Designing a minibinder against a phage integrase

The target is a phage integrase from Enterobacterales, possibly a single domain of it.

Target sequence: MKLSHADMRWNELMDEYFFCRSVRVATEWSYLKVLNGFRKFVGETLLPEDIRQQHVREWKREVLKKQNRSTHTWNNKVRHMRAIFNFACSSTLLNLSENPFDGMSDRKRNVRKH

Starting binder: SPGFVASVFRAVYNGSPPREVYQAIADLLDRLDEEDAAGEAATEEEEADEMELLRFLASIVQAYLQEFPNSESDLRLAQEVLDRIERRQQQ

Predicted structure:
């Protein structure tokens, strides 16, 4: 089995994340599940630095509308991904200045509200 | 890399021999034992995630037993790992 360039970049990010953040094994599994679901949705060839807010908005529609999942489920996915991208923004590993998951939780900022 | 879950998946994707896959799973189970000994209570969500992970790890071991040649010591390690998984699932 061959790892793509994108696979390697996401692995580098997650390895550094878990090295810097001693987590329980179940928590590592939870993060990897959420990440895998996101990557499958947006396209597994996208690099971490390619992710934009539009990708996240499209994923929100998929989770809440097409899959008919709860806002609790959506907020949980956002919580995981936002933590990863906050780390990514603070890291010299990626050239990423903005977190595409900011403002995507329904509990902190309602998407319907302007 | 220090991630226990990631280590198992990379061993599988890299085509590592059975002993290395079973050992990576055993190391993950050792870490779970250490977490239990530390006395921290798991949330319901963490318990559910752990159960799903354990089922997945068992499926990996069973696939390896079926698809690859295993030495006698490989078979013993695989059975030990499966027994440990089953015991945790019954907690």
């Amino acid at each position: 089995m061959k790892l793509s360039h994108a696979d390697m970049r996401w692995n580098e990010l997650m390895d550094e994340y878990f090295f810097c953040r001693s987590v329980r094994v179940a928590t590592e599994w939870s993060y990897l599940k959420v990440l895998n679901g996101f990557r499958k949705f947006v396209g597994e060839t996208l690099l971490p630095e390619d992710i934009r807010q539009q990708h996240v908005r499209e994923w929100k529609r998929e989770v809440l509308k097409k899959q008919n999942r709860s806002t609790h489920t959506w907020n949980n996915k956002v919580r995981h991904m936002r933590a990863i991208f906050n780390f990514a923004c603070s890291s010299t590993l990626l050239n990423l200045s903005e977190n595409p998951f900011d403002g995507m939780s329904d509990r902190k900022r309602n998407v319907r509200k302007h | 890399s220090p991630g226990f879950v990631a280590s198992v998946f990379r061993a599988v994707y890299n085509g590592s021999p059975p002993r290395e896959v079973y050992q990576a799973i055993a190391d993950l189970l050792d870490r779970l034992d250490e977490e239990d000994a530390a006395g921290e209570a798991a949330t319901e969500e963490e318990e559910a995630d752990e159960m799903e992970l354990l089922r997945f790890l068992a499926s990996i071991v069973q696939a390896y037993l079926q698809e690859f040649p295993n030495s006698e010591s490989d078979l013993r390690l695989a059975q030990e790992v499966l027994d440990r998984i089953e015991r945790r699932q019954q907690q």

Every structure and outcome here is a computed prediction, and nothing has been measured in an experiment.

1. Problem: The starting binder is the first template, the design to beat. Its L32 rests on target V25, and its A42 grazes target R24. What does L32→R + A42→R do? Solution: Predicted binding is essentially unchanged, so the template stays. Both contacts persist, perhaps because arginine's long hydrocarbon stem can stand in for a nonpolar side chain.

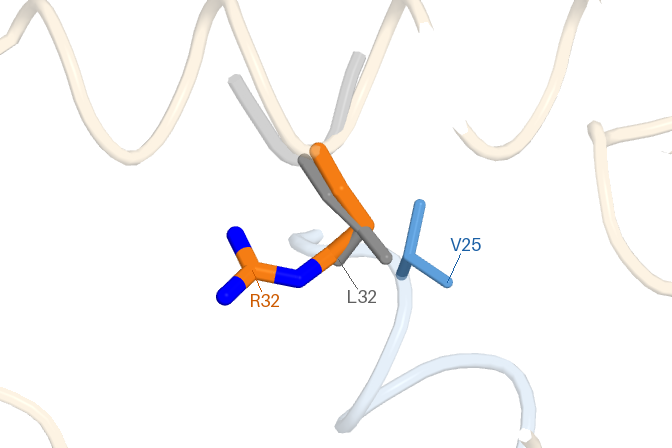
L32→R beside target V25, with the old side chain gray, the new one orange and the target blue. Each close-up shows one of several predicted models, with close polar atoms joined by dashes; some don't hold up in repeat predictions, and the text doesn't count them.

2. Problem: Binder R31 lies against target V25, E35 meets target R24 and hydrogen-bonds to the V25 backbone, and F56 touches target W29. How does R31→I + E35→V + F56→Y fare? Solution: It ranks far lower. No reliable pose emerges, though valine's inability to make that side-chain hydrogen bond may contribute.

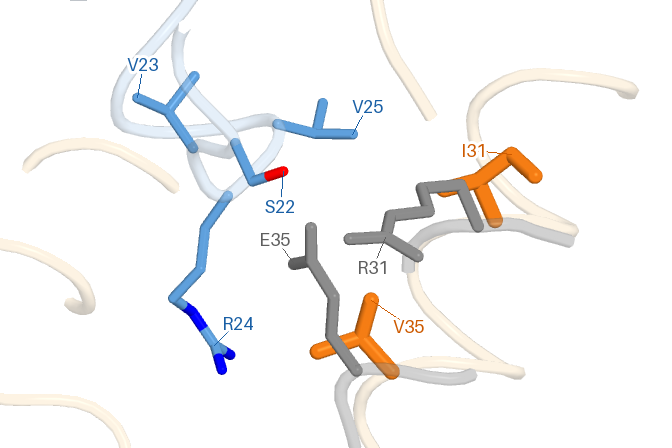
R31→I + E35→V near target R24 and V25.

3. Problem: Binder N14, in helix 1, has no steady target partner, and E50, in helix 3, brushes target A26. What follows from N14→A + E50→Q? Solution: Predicted binding is improved, and this mutant becomes the template. A14 only skims target M1, as Q50 does target A26, so these contacts do not explain the gain.

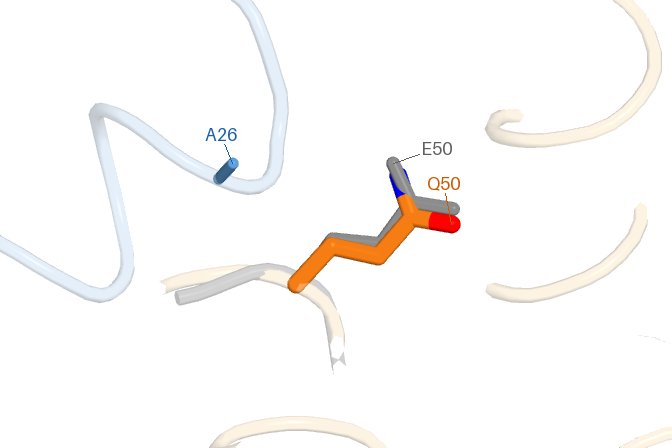
E50→Q beside target A26.

4. Problem: Binder F4 leans on target V25 while its backbone hydrogen-bonds to target E28, and L53 contacts target W29. What about F4→H + L53→T? Solution: The mutant ranks lower. H4 keeps the backbone bond but leaves V25. T53 still meets W29, although a smaller, more polar side chain probably covers the ring less well.

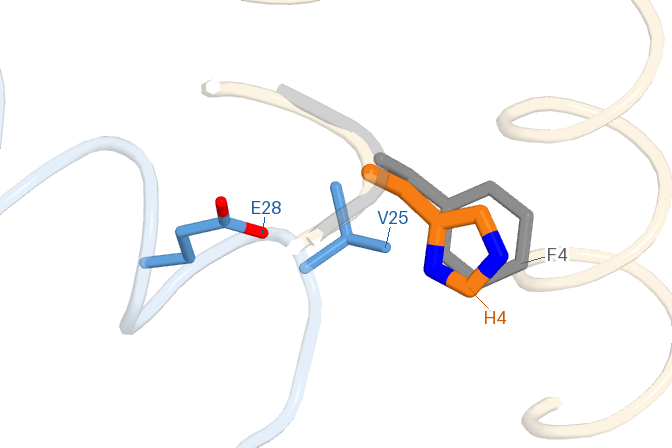
F4→H with target V25 and E28.

5. Problem: Binder A6 bonds through its backbone to target E28, R10 touches target N11 and pairs with D15, and E52 lies on target W29 and pairs with K33. What does A6→K + R10→M + E52→T bring? Solution: Predicted binding is much weaker. K6 takes over N11 and D15, M10 meets target L3, and T52 hydrogen-bonds to W29 and K33. The new links apparently cannot replace the original salt bridges.

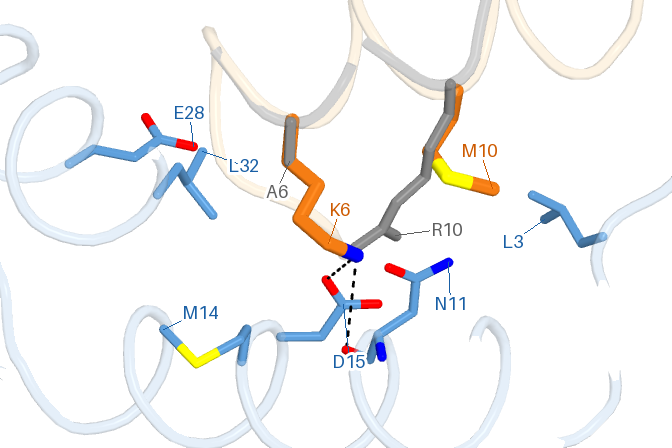
A6→K + R10→M among target L3, N11, D15 and E28.

6. Problem: Binder F9 sits against target W29 and L32, and E46 forms a salt bridge with target R24. Where does F9→Y + E46→M rank? Solution: Far lower. Y9 adds a hydrogen bond to target N36, while M46 trades R24 for target A26, and binder Y13 loses target M1 and D7. The missing charge pair or the cost of accommodating a hydroxyl could be responsible.

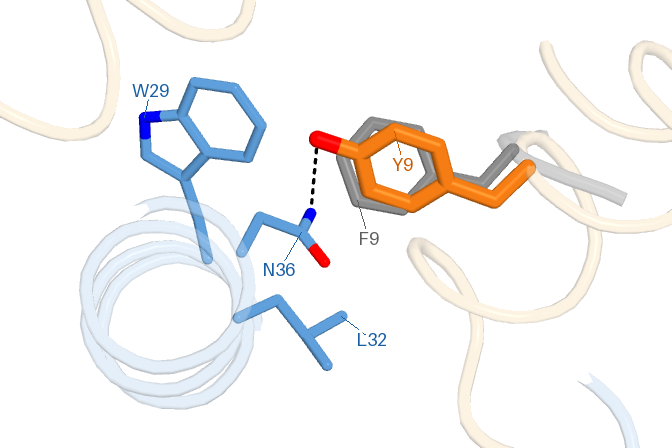
F9→Y with target W29, L32 and N36.

7. Problem: Binder F4 touches target V25, V5 nestles among target E28, W29 and L32, and both backbones bond to E28. What happens with F4→A + V5→L? Solution: Predicted binding is sharply reduced. A4 disengages, L5 loses L32 and its backbone bond, and binder A6 and R10 lose their partners too. Leucine may be too large to let helix 1 seat properly.

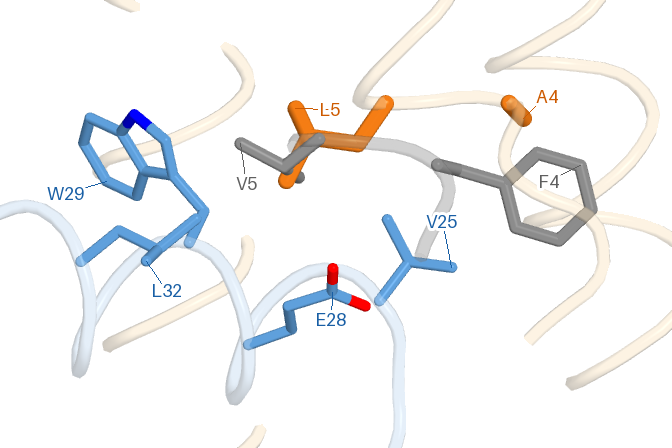
F4→A + V5→L against target V25, E28, W29 and L32.

8. Problem: Binder V5 and A6 both offer backbone hydrogen bonds to target E28. How does V5→H + A6→Y compare? Solution: It ranks much lower, and the binder shifts. H5 bonds to E28 and touches target L32, but Y6 scarcely reaches target L3 and W29. The rings probably crowd this closely fitted end of the helix.

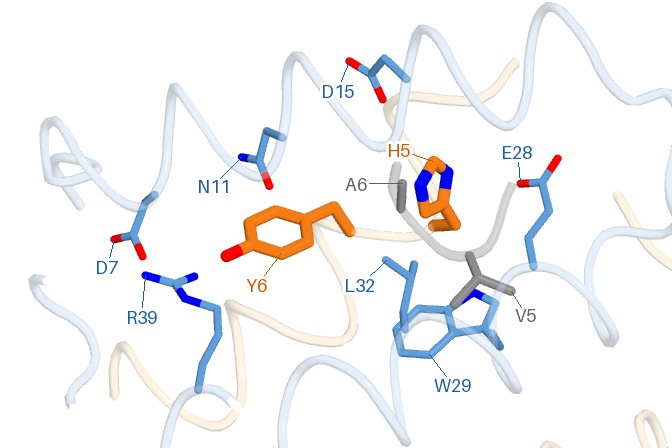
V5→H + A6→Y near target E28, W29 and L32.

9. Problem: Binder R10 pairs with target D15, D49 rests on target A26, and E52 engages target W29 and K33. What comes of R10→T + D49→I + E52→F? Solution: The combination is predicted to impair binding severely. I49 contacts A26 and W29, but T10 merely brushes target N11 and F52 finds no steady partner. Added nonpolar surface seems a poor exchange for the salt bridges.

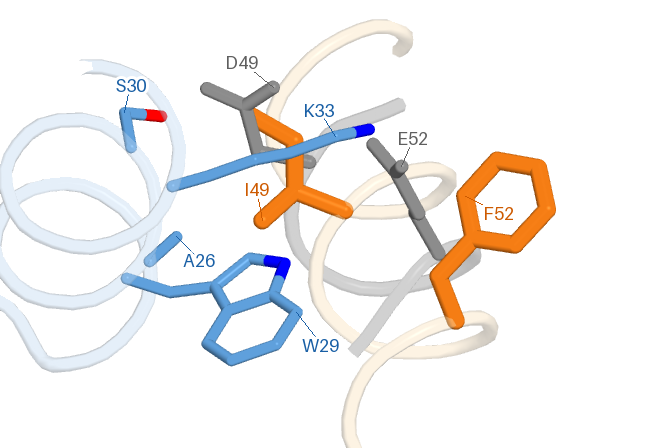
D49→I + E52→F with target A26, W29, S30 and K33.

10. Problem: Binder V5 fits against target E28, W29 and L32, E45 grazes target N76 and R79, and D49 touches target A26. What does V5→I + E45→D + D49→R do? Solution: Predicted binding is far weaker. I5 additionally reaches target V25, D45 loses contact, and R49 bonds to target S30 but lies near positively charged target K33. Repulsion there, or crowding by isoleucine, is a plausible cause.

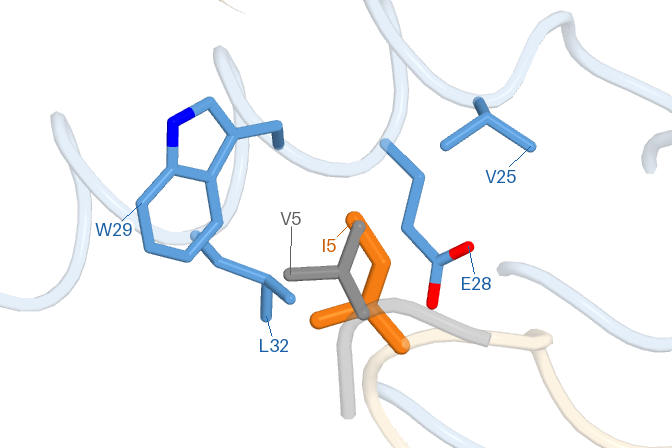
V5→I among target V25, E28, W29 and L32.

11. Problem: Binder L32 and D49 contact target V25 and A26, respectively. How does L32→I + D49→F fare? Solution: This mutant ranks far lower and docks differently. F49 spreads across target W29, L32, K33 and N36, while I32 only skims W29. The new ring may favor an arrangement that sacrifices the original fit.

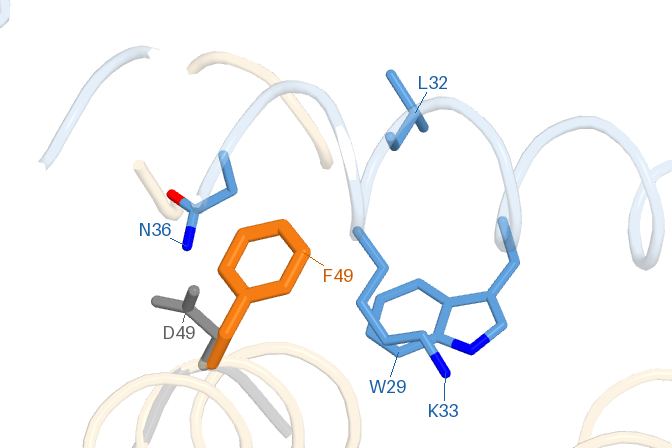
D49→F near target W29, L32, K33 and N36, with the template overlaid on the mutant's pose.

12. Problem: Binder E46 pairs with target R24, while L53 and F56 lie against target W29. What about E46→S + L53→D + F56→M? Solution: Predicted binding is reduced. D53 stays on W29 and gains a salt bridge to target K33, but S46 and M56 make no lasting contact. Those losses likely outweigh the new pairing.

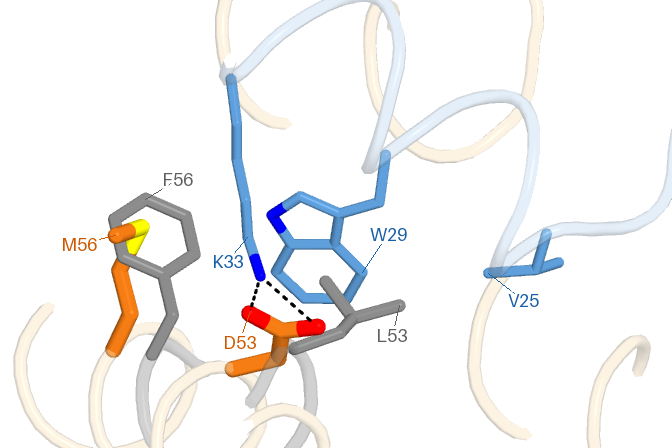
L53→D + F56→M with target V25, W29 and K33.

13. Problem: Binder E35 and E46 form salt bridges with target R24, as E52 does with target K33. Where does E35→K + E46→L + E52→L rank? Solution: Much lower, with no dependable pose to inspect. Removing these acids, and introducing lysine near R24, presumably spoils the charge match with this basic surface.

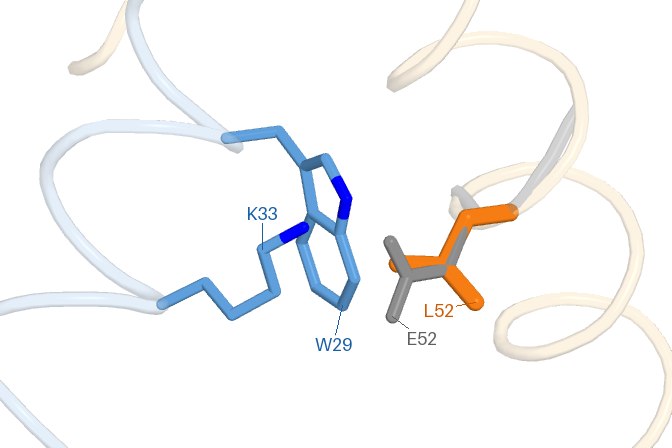
E52→L beside target W29 and K33, with the mutant overlaid on the template's pose.

14. Problem: Binder F9 contacts target W29 and L32, while Y13 lies along target M1, K2 and L3 and hydrogen-bonds to K2 and D7. What follows from F9→I + Y13→R? Solution: Predicted binding is about the same, and the template is retained. I9 hardly reaches L32, but R13 forms a salt bridge with D7, which may offset the lost packing.

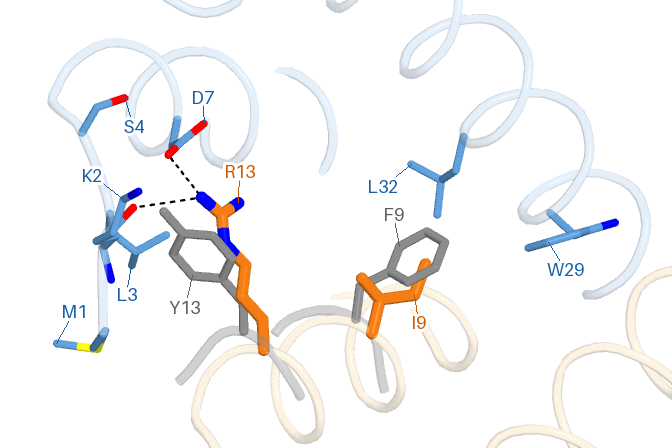
F9→I + Y13→R near target M1, L3, D7, W29 and L32.

15. Problem: Binder Y13 covers the target's first residues, A14 brushes target M1, and D49 meets target A26. What does Y13→R + A14→Q + D49→E bring? Solution: The mutant ranks about level and is not kept. R13 pairs with target D7 and E44 but approaches target R39, and Q14 touches target L3. E49 bonds to target W29 and S30 and pairs with K33. These gains may be balanced by repulsion from R39 and the missing tyrosine ring.

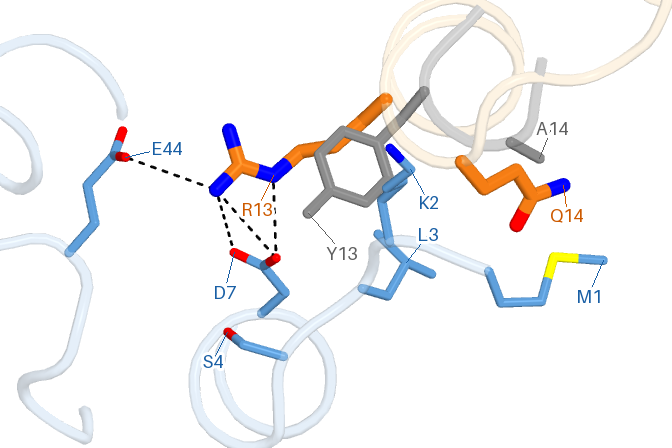
Y13→R + A14→Q with target L3, D7 and E44.

16. Problem: Binder F4 touches target V25, the F4 and A6 backbones bond to target E28, and F9 contacts target W29 and L32. How does F4→P + A6→S + F9→M compare? Solution: Predicted binding is stronger, making this the template. P4 only grazes V25 and E28, S6 adds a side-chain hydrogen bond to E28, and M9 preserves the packing. The extra bond may help, as may proline's suitability for the start of a helix, but no substitution is tested alone.

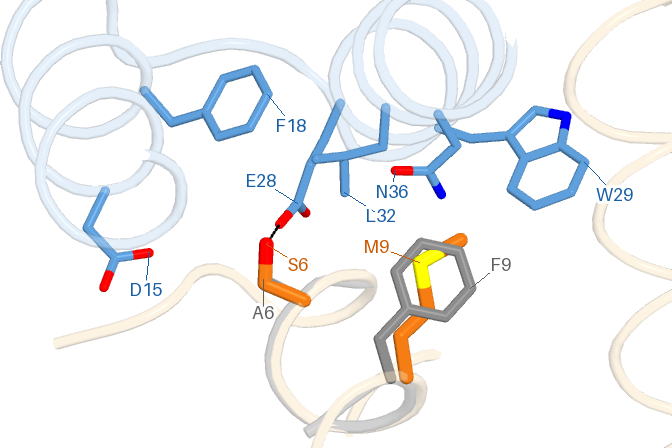
A6→S + F9→M with target E28, W29 and L32.

17. Problem: Binder G3, in a loop, skims target E28, while E35 pairs with target R24 and bonds to the V25 backbone. What happens with G3→N + E35→Q? Solution: It ranks lower. N3 reaches target F18, and Q35 keeps the hydrogen bond without the salt bridge. The lost charge may matter, but that bridge also disappears harmlessly in mutant 14, so replacing the flexible glycine could contribute.

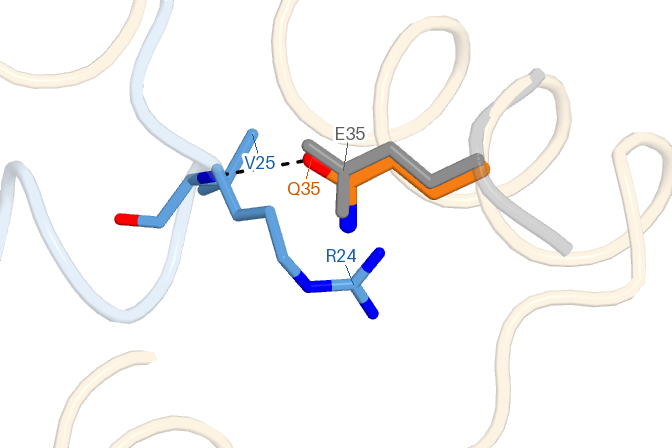
E35→Q beside target R24 and V25.

18. Problem: Binder Y13 rests on target M1 and L3 and hydrogen-bonds to M1 and D7, while F56 touches target W29. What does Y13→G + F56→Y do? Solution: Predicted binding is roughly unchanged, so the template stands. Y56 maintains the W29 contact, while G13 just brushes M1. The contacts do not explain why losing so much costs so little.

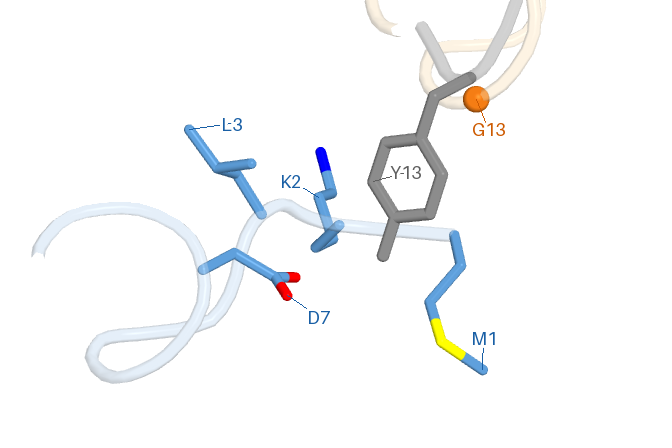
Y13→G near target M1, K2, L3 and D7.

The best design is mutant 16, which carries F4→P + A6→S + F9→M + N14→A + E50→Q. It ranks higher than the starting binder, and its interface is confidently predicted.

Final binder: SPGPVSSVMRAVYAGSPPREVYQAIADLLDRLDEEDAAGEAATEEEEADQMELLRFLASIVQAYLQEFPNSESDLRLAQEVLDRIERRQQQ

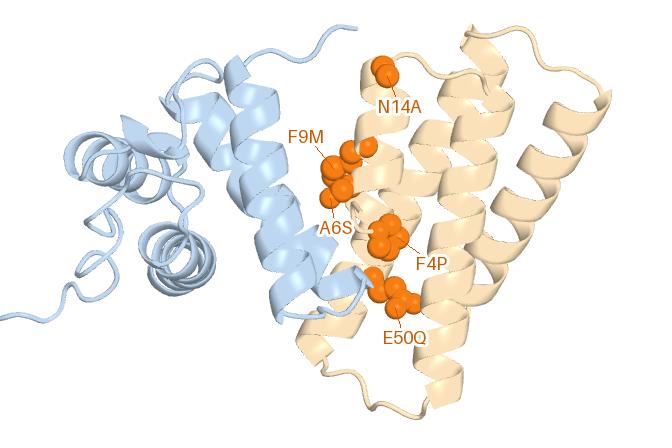
The final complex, with the target pale blue, the binder pale orange and the side chains that differ from the start as orange spheres.

The predictions favor a binder that covers the target's V25, W29 and L32 with nonpolar side chains. Binder V5 and M9 meet W29 and L32, binder L53 and F56 add cover on W29, and binder L28, R31 and L32 surround V25. At the start of helix 1, compact residues such as V5 and S6 appear to let the backbone bond to target E28, with serine's hydroxyl adding another link.

Around this core, the predictions favor complementary charges: binder R10 facing target D15, E35 and E46 facing target R24, and E52 facing target K33, with an acid also at binder position 49. Binder position 13 seems permissive despite its contacts, and position 56 accepts tyrosine. The changes to avoid are larger side chains at binder positions 5 and 6, hydrophobic or positive ones at 49, and removal of the paired charges, though each preference is inferred from substitutions made in combination.